Q: The target is transcription elongation factor GreB: MNRKLLTAEGYQRLQDELNDLVRKERPEITKIVSWAASLGDRSENADYIYNKRKLREIDRRIRYLTKLFEVAHKVEYSPEQDGKAYFGAWVELENDEGEIIKFRIVGDEEIYGRKDYISLQSPIAKACLGKSVDDEIQVQTPTGKKIWYICQINYNQ

The starting minibinder is: QPSVREQLEEIEELLKEMRAKGKKTKEFEEVYNKLKKAYDEGGGRLNPYQEYTLKNLVHEMRLKVQ

Here is the predicted structure of the unmutated complex.
């Protein structure tokens, strides 16, 4: 069974989202849908149609998160990781041209909306795994083979 | 999950941002143009290899634009 790795922060954030959907959002939208349905023809009631769609979106998200947590594995920070790039690490790379990139290695489900988060499954994250400061990594990207040197690794943020 | 169209639109915005910051864009433009051509010729679709390339191009550009 394939595990879905999540940082402790990502795991908690998604768990909070699921709890909020189940305990607050869904009950509230269900009341709105019921009230709107009581006012007239459901097929032509804009409030009913809009809120029924929102309810379906909420149910889809709840189902997705519930299934995700069946295979999710929370990865906690441990001091033994210090000095090496593993899941949850913030990594800074520099190339021979002096270009610098910074990112955190996280689970796929944590990336949404963050430019500085990158998937553990990505070629660049895989090339970093187990490496230390000053190590060279080689990565095949859509723009070609790239060589980077690890300048910094930290787990603090 | 963002659509192929949404990802292509994001690349256009990332190119604009990179140009504004004085960053090199040529190699990203070359890959983007190939993907855009395939998208247009494929009736608004990409095959799985092209979708993977697109996803990774977005990620590479997000890191470089910072």
């Amino acid at each position: 069974m394939n595990r879905k790795l999540l940082t402790a922060e990502g795991y908690q954030r998604l768990q909070d989202e699921l709890n909020d959907l189940v305990r607050k959002e869904r009950p509230e939208i269900t009341k709105i849908v019921s009230w709107a349905a009581s006012l007239g023809d459901r097929s032509e009631n804009a409030d009913y149609i809009y809120n029924k769609r929102k309810l379906r979106e909420i149910d889809r998200r709840i189902r997705y998160l519930t299934k995700l947590f069946e295979v999710a594995h929370k990865v906690e920070y441990s001091p033994e990781q210090d000095g090496k790039a593993y899941f949850g690490a913030w990594v800074e790379l520099e190339n021979d041209e002096g270009e610098i990139i910074k990112f955190r290695i996280v689970g796929d489900e944590e990336i949404y909306g963050r430019k500085d988060y990158i998937s553990l499954q990505s070629p660049i994250a895989k090339a970093c795994l187990g490496k230390s400061v000053d190590d060279e990594i080689q990565v095949q990207t859509p723009t070609g083979k790239k060589i980077w040197y690890i300048c910094q690794i930290n787990y603090n943020q | 999950q963002p659509s192929v169209r949404e990802q292509l639109e994001e690349i256009e915005e990332l190119l604009k941002e990179m140009r504004a910051k004085g960053k090199k864009t040529k190699e990203f433009e070359e890959v983007y143009n190939k993907l855009k051509k395939a998208y247009d010729e494929g009736g608004g679709r990409l095959n799985p290899y092209q979708e993977y390339t697109l996803k990774n191009l977005v990620h590479e550009m997000r890191l470089k634009v910072q």

A: All structures and binding effects here are computed predictions, not measurements.

Q: The first step is Glu60Arg. The binder's Glu60, in helix 3, hydrogen-bonds to and rests against target Thr141 and Thr143. With this mutation, would binding get stronger?

A: No, it is predicted to weaken, and no reliable bound arrangement emerges. Arginine probably cannot replace a carboxylate that accepts hydrogen bonds from this threonine loop.

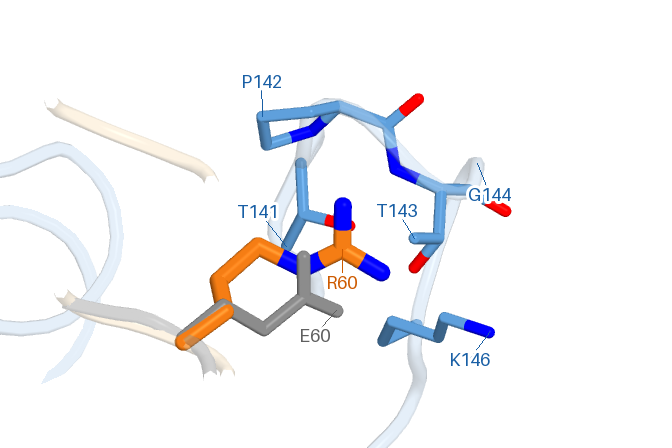
Glu60Arg overlaid on the earlier pose near target Thr141 and Thr143, with the old side chain gray, the new one orange and target residues blue. Here and below, any dashes link polar atoms that lie close in one sampled model; the text counts only contacts that most of the models share.

Q: In binder helix 2, Glu27 touches target Thr143 and forms a salt bridge with Lys146, while Val31 sits against target Pro142 and Thr143. How would you characterise the impact of Glu27Ser with Val31Phe on the bound state?

A: It is predicted to be destabilised, with the binder's placement uncertain. Lost charge or added bulk could each be responsible.

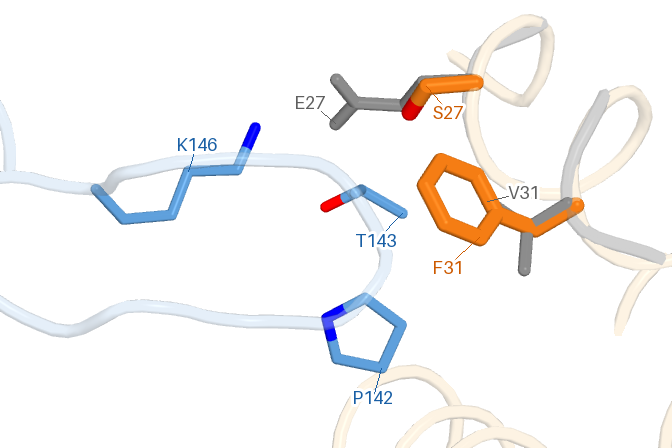
Glu27Ser and Val31Phe overlaid on the earlier pose beside target Pro142, Thr143 and Lys146.

Q: Tell me whether Glu27Gln alone, at that contact with target Thr143 and Lys146, leaves binding better or worse than in the current lead.

A: Worse, by prediction, with no dependable docking. Glutamine is similar in size but neutral, suggesting that negative charge matters here.

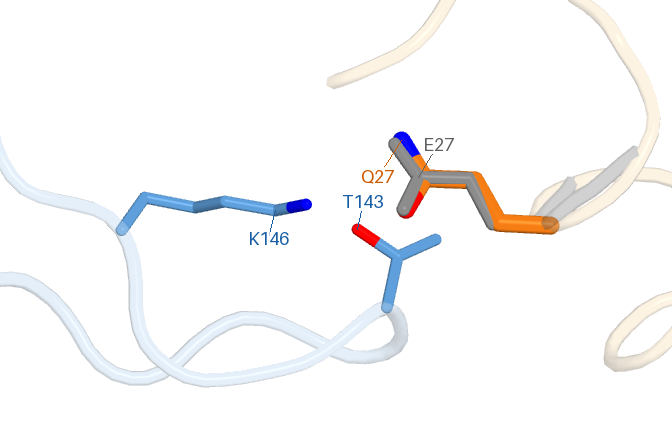
Glu27Gln overlaid on the earlier pose near target Thr143 and Lys146.

Q: Does Val31Leu, where valine meets target Pro142 and Thr143, make this a better binder?

A: No, a worse one in the model, which cannot place it securely. Leucine is also hydrophobic, so its longer reach may be crowding the loop.

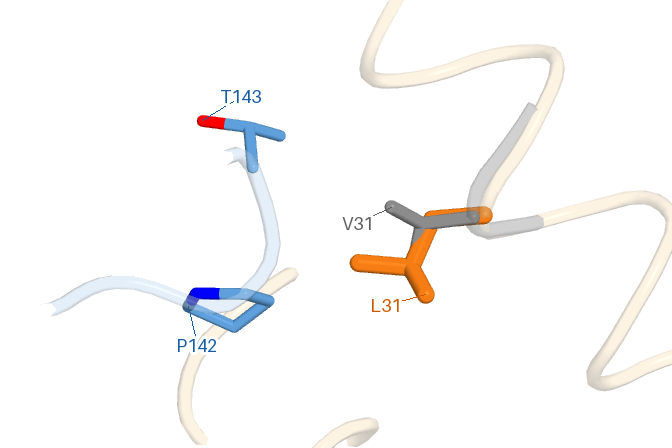
Val31Leu overlaid on the earlier pose beside target Pro142 and Thr143.

Q: Binder Arg62, in helix 3, lies against target Lys115. Describe the change in predicted affinity from Arg62Lys.

A: Predicted affinity falls, and the binding geometry becomes uncertain. The charge is unchanged, so arginine's broad, flat end may offer packing that lysine lacks.

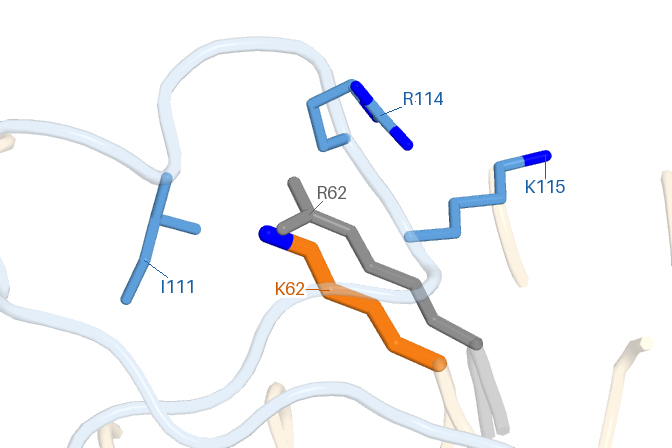
Arg62Lys with target Ile111, Arg114 and Lys115.

Q: Next come Glu27Gln, Glu60Ser and Leu63Phe. Both binder glutamates touch target Thr143, and Leu63, in helix 3, nestles against target Ile101, Phe103 and Ile118. Would binding strengthen?

A: No, it is expected to weaken, without a trustworthy complex. Glu27Gln is unfavourable by itself, so this says little about the other two. The starting design remains the current lead.

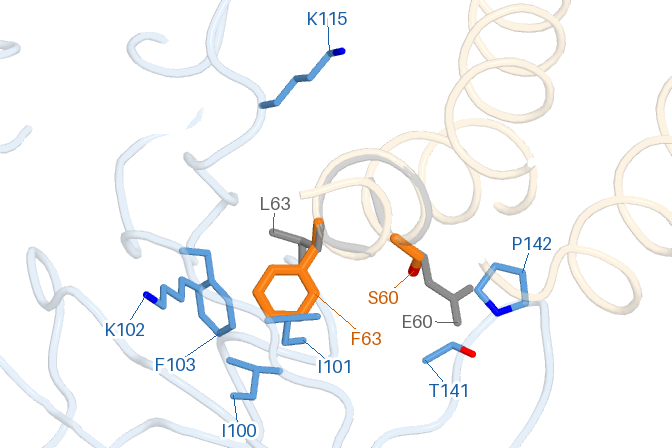
Glu60Ser and Leu63Phe overlaid on the earlier pose near target Ile101, Phe103, Thr141 and Pro142.

Q: In binder helix 3, Gln50 has no lasting target contact and His59 only grazes target Ile111 and Ile118. How do Gln50Glu and His59Glu together affect the bound state?

A: It is greatly stabilised in the prediction, and this becomes the current lead. The pose shifts, with Glu59 lying against target Ile118 and hydrogen-bonding to Ser122, while Glu50 stays free. Binder Gln66 now meets target Lys115 and hydrogen-bonds to its backbone, though binder Lys64 nears the like-charged target Lys146. The new hydrogen bonds plausibly help, but neither mutation is tested alone.

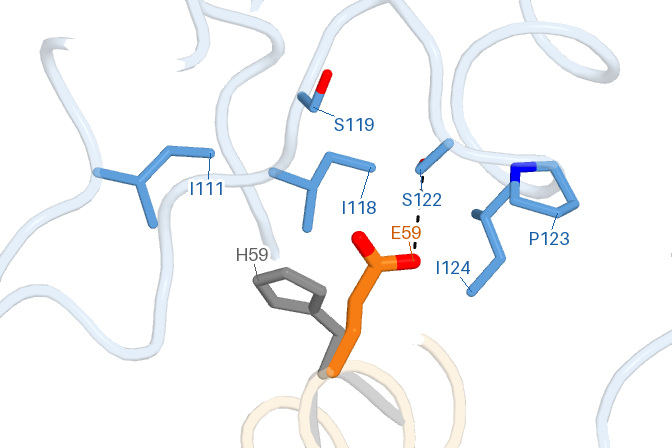
His59Glu with target Ile111, Ile118 and Ser122.

Q: Does Leu63Ile, at the leucine contacting target Ile101, Phe103 and Ile118, leave binding better or worse than in the current lead?

A: Far worse, as modelled. Of those partners Ile63 keeps only Phe103, and binder Gln66 loses its backbone hydrogen bond. Isoleucine branches closer to the main chain and probably cannot span this hydrophobic patch.

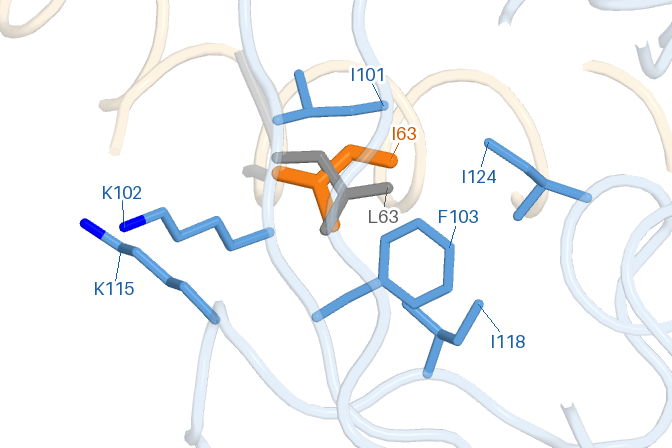
Leu63Ile with target Ile101, Phe103 and Ile118.

Q: Binder Glu27 pairs with target Lys146, Phe28 touches target Thr143, and Leu57, in helix 3, touches target Pro142. Do Glu27Leu, Phe28Tyr and Leu57Val make a better binder?

A: No, a much worse one by prediction. It docks differently, with Leu27 against target Arg53, Tyr28 just brushing that residue, and Val57 on target Tyr50. Changing several loop contacts together may undo the original fit.

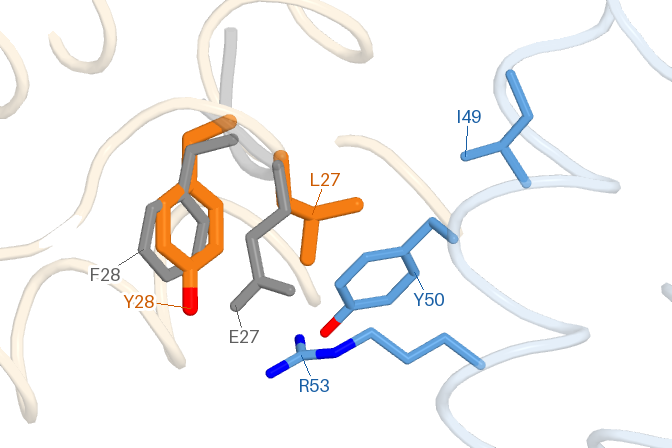
Glu27Leu and Phe28Tyr, with the old binder overlaid on the new pose, near target Ile49, Tyr50 and Arg53.

Q: Binder Val31 touches target Pro142 and Thr143; in helix 3, Asn56 touches target Pro123 and Pro142, and Val65 touches target Lys115. What happens to predicted affinity with Val31Gln, Asn56Ile and Val65Tyr?

A: It falls sharply. Gln31 loses Thr143, Ile56 keeps both prolines, and Tyr65 hardly reaches Lys115. That lysine also loses its salt bridge to binder Glu17 and its backbone hydrogen bond to binder Gln66. Looser contact at both sites may explain the drop, though no single mutation can be blamed.

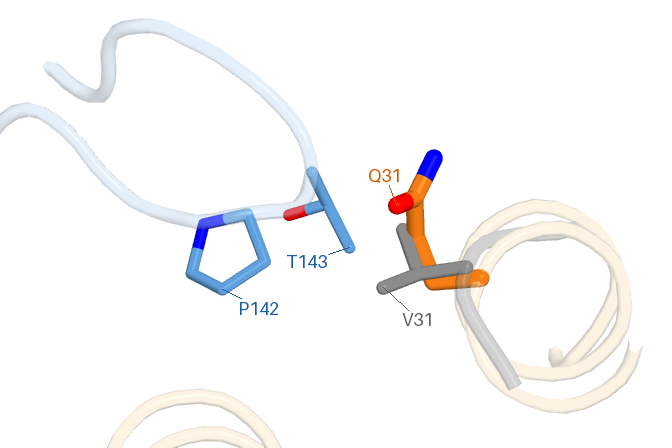
Val31Gln beside target Pro142 and Thr143.

Q: If the binder carried only Asn56Leu, at that contact with target Pro123 and Pro142, would binding get stronger?

A: Yes, it is predicted to, and this becomes the current lead. Leu56 touches the same prolines, whose nonpolar rings probably suit a hydrocarbon side chain better than an amide. Isoleucine's effect here stays unknown, since it comes only with other mutations.

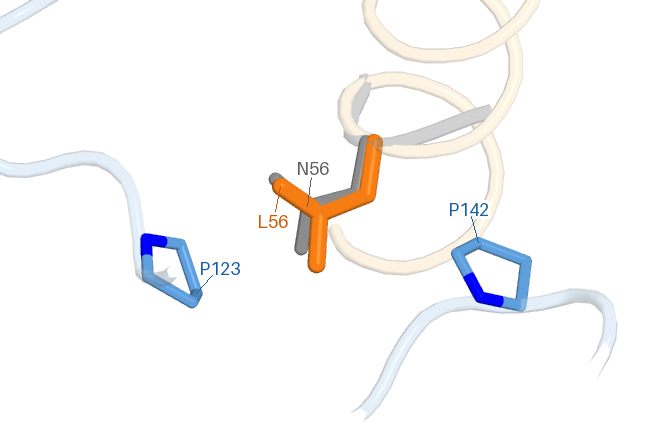
Asn56Leu with target Pro123 and Pro142.

Q: What does Glu60Pro, replacing the hydrogen-bond partner of target Thr141 and Thr143, do to the bound state?

A: It is heavily destabilised in the model, with no convincing placement. Proline removes the carboxylate and probably also distorts helix 3, which carries most of the interface.

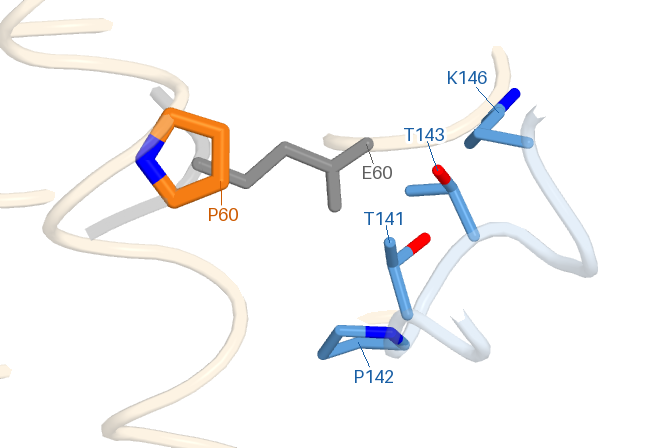
Glu60Pro overlaid on the earlier pose near target Thr141, Pro142 and Thr143.

Q: Binder Glu60 holds those threonines, and Leu63 covers target Ile101, Phe103 and Ile118. Is binding better or worse with Glu60Ala and Leu63Lys?

A: The prediction is far worse, and the complex is poorly defined. Alanine offers no side-chain hydrogen bonds, and lysine brings charge to a hydrophobic patch; either could be costly.

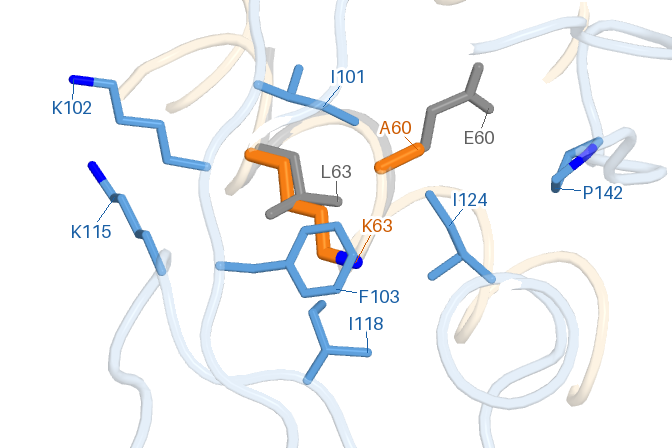
Glu60Ala and Leu63Lys overlaid on the earlier pose near target Ile101, Phe103, Ile118 and Pro142.

Q: Neither binder Asp40, in helix 2, nor Val58, in helix 3, consistently touches the target. Do Asp40Glu and Val58Ile make a better binder?

A: No, it is predicted to be about the same. Both new side chains stay off the interface and keep similar chemistry, which likely explains it. The current lead stands.

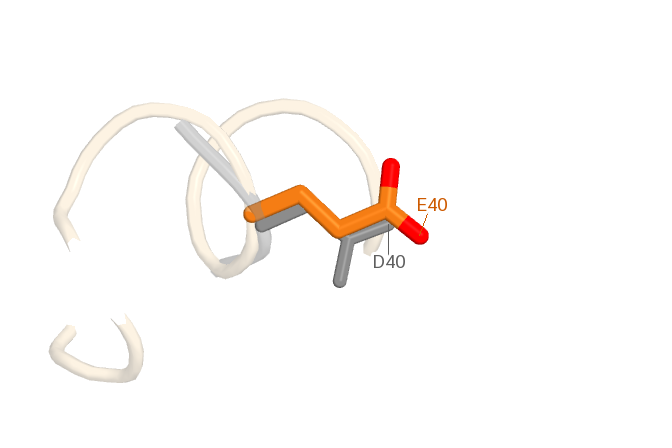
Asp40Glu, with no target residue near enough to draw.

Q: Binder Leu14, in helix 1, only skims target Lys115. Describe the change in predicted affinity from Leu14Pro.

A: Predicted affinity falls. Pro14 makes no stable contact, the salt bridges from binder Glu17 to target Lys115 and binder Glu27 to target Lys146 disappear, and binder Val31 leaves target Thr143. Such scattered losses suggest that proline disturbs the helical framework.

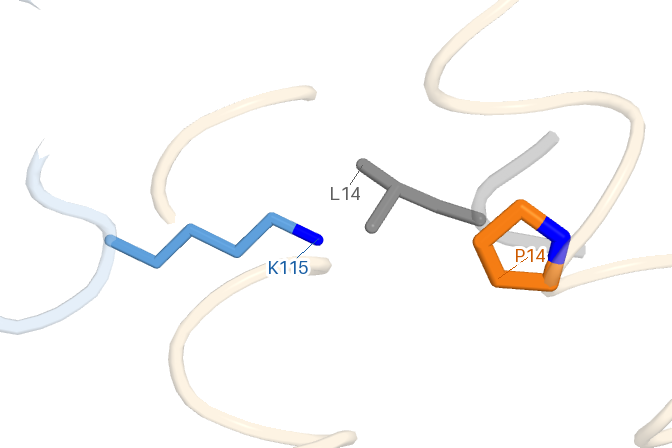
Leu14Pro near target Lys115.

Q: Binder Asp40 in helix 2, Gly44 in a loop and Tyr49 in helix 3 all lack persistent target contacts. Would Asp40Glu, Gly44Asp and Tyr49Lys strengthen binding?

A: Yes, stronger binding is predicted, and all three enter the current lead. None of the new residues holds a target contact either, so the contacts do not explain the gain.

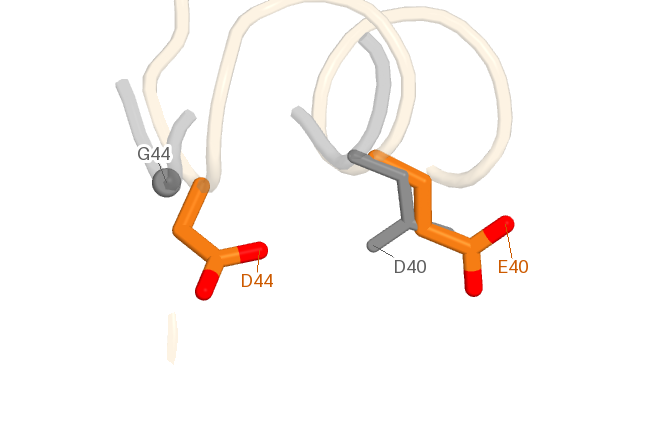
Asp40Glu and Gly44Asp, with no target residue within drawing range.

Q: Binder Glu13, in helix 1, has no regular partner on the target. How does Glu13Arg affect the bound state?

A: It is essentially unaltered in the prediction, so the current lead stays. Arg13 comes near the similarly charged target Lys115, but solvent may soften the repulsion.

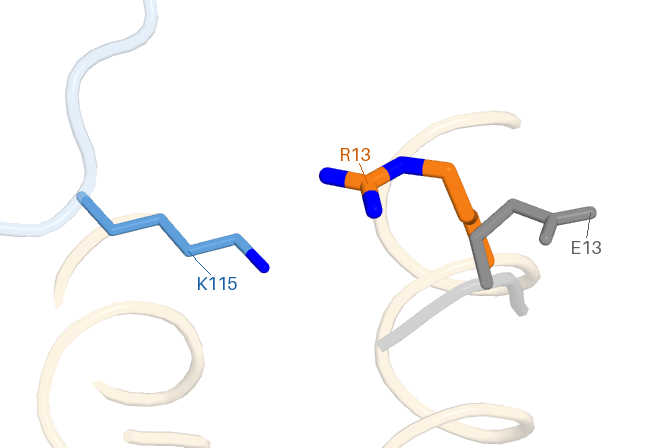
Glu13Arg near target Lys115.

Q: Binder Ile11, in helix 1, is off the interface. Glu27 meets target Thr143 and Lys146, and Lys64, in helix 3, lies against target Trp148 and Glu99, forming a salt bridge with the latter. Do Ile11Val, Glu27Asp and Lys64Ala leave binding better or worse?

A: Neither; predicted binding looks about equal, and they are not kept. Val11 and Ala64 have no lasting target contacts, and Asp27 keeps Thr143 without the salt bridge. Both bridges therefore seem dispensable in this combination. Unlike serine, glutamine or leucine, aspartate preserves the negative charge at position 27, which may be enough.

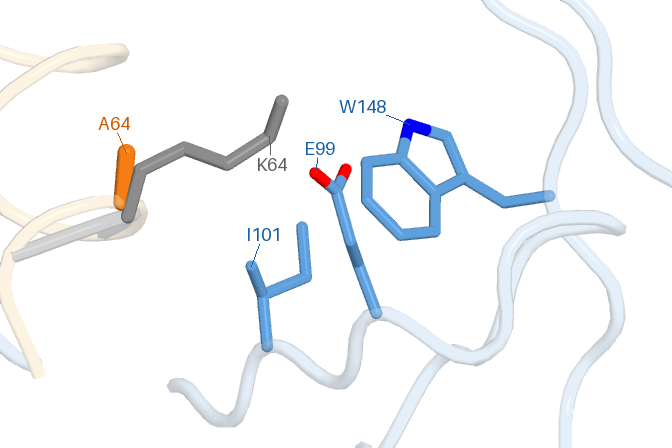
Lys64Ala with target Glu99, Ile101 and Trp148.

Q: Which design is best overall?

A: The one carrying Asp40Glu, Gly44Asp, Tyr49Lys, Gln50Glu, Asn56Leu and His59Glu. It has a confidently modelled interface and is predicted to bind far better than the start.

Its sequence is: QPSVREQLEEIEELLKEMRAKGKKTKEFEEVYNKLKKAYEEGGDRLNPKEEYTLKLLVEEMRLKVQ

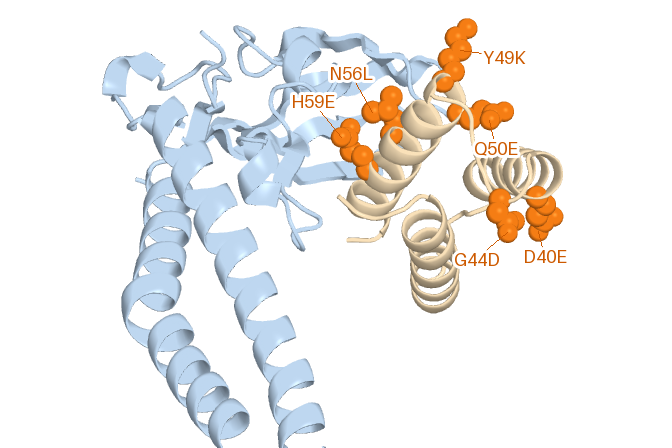
The final complex, with the target pale blue, the binder pale orange and side chains that differ from the start as orange spheres.

Q: What does this target want from a binder?

A: The predictions favour an intact helix 3 that matches hydrophobic patches and nearby hydrogen-bonding groups. They favour binder Leu63 on target Ile101, Phe103 and Ile118, and binder Leu56 on target Pro123 and Pro142. Binder Glu60 suits target Thr141 and Thr143, while binder Glu59 reaches target Ser122, though its benefit is seen only alongside Gln50Glu.

Along the target's Pro142 and Thr143, they favour a compact binder Val31 and an acidic residue at 27, with binder Phe28, Thr53 and Leu57 completing the packing. Target Lys115 is held by binder Glu17, Arg62 and Gln66, with arginine preferred over lysine at 62. Binder positions 13 and 64 appear more tolerant.

The predictions argue against prolines within the helices, larger residues at 31, losing the acid at 27 or 60, and reshaping Leu63 even as subtly as to isoleucine.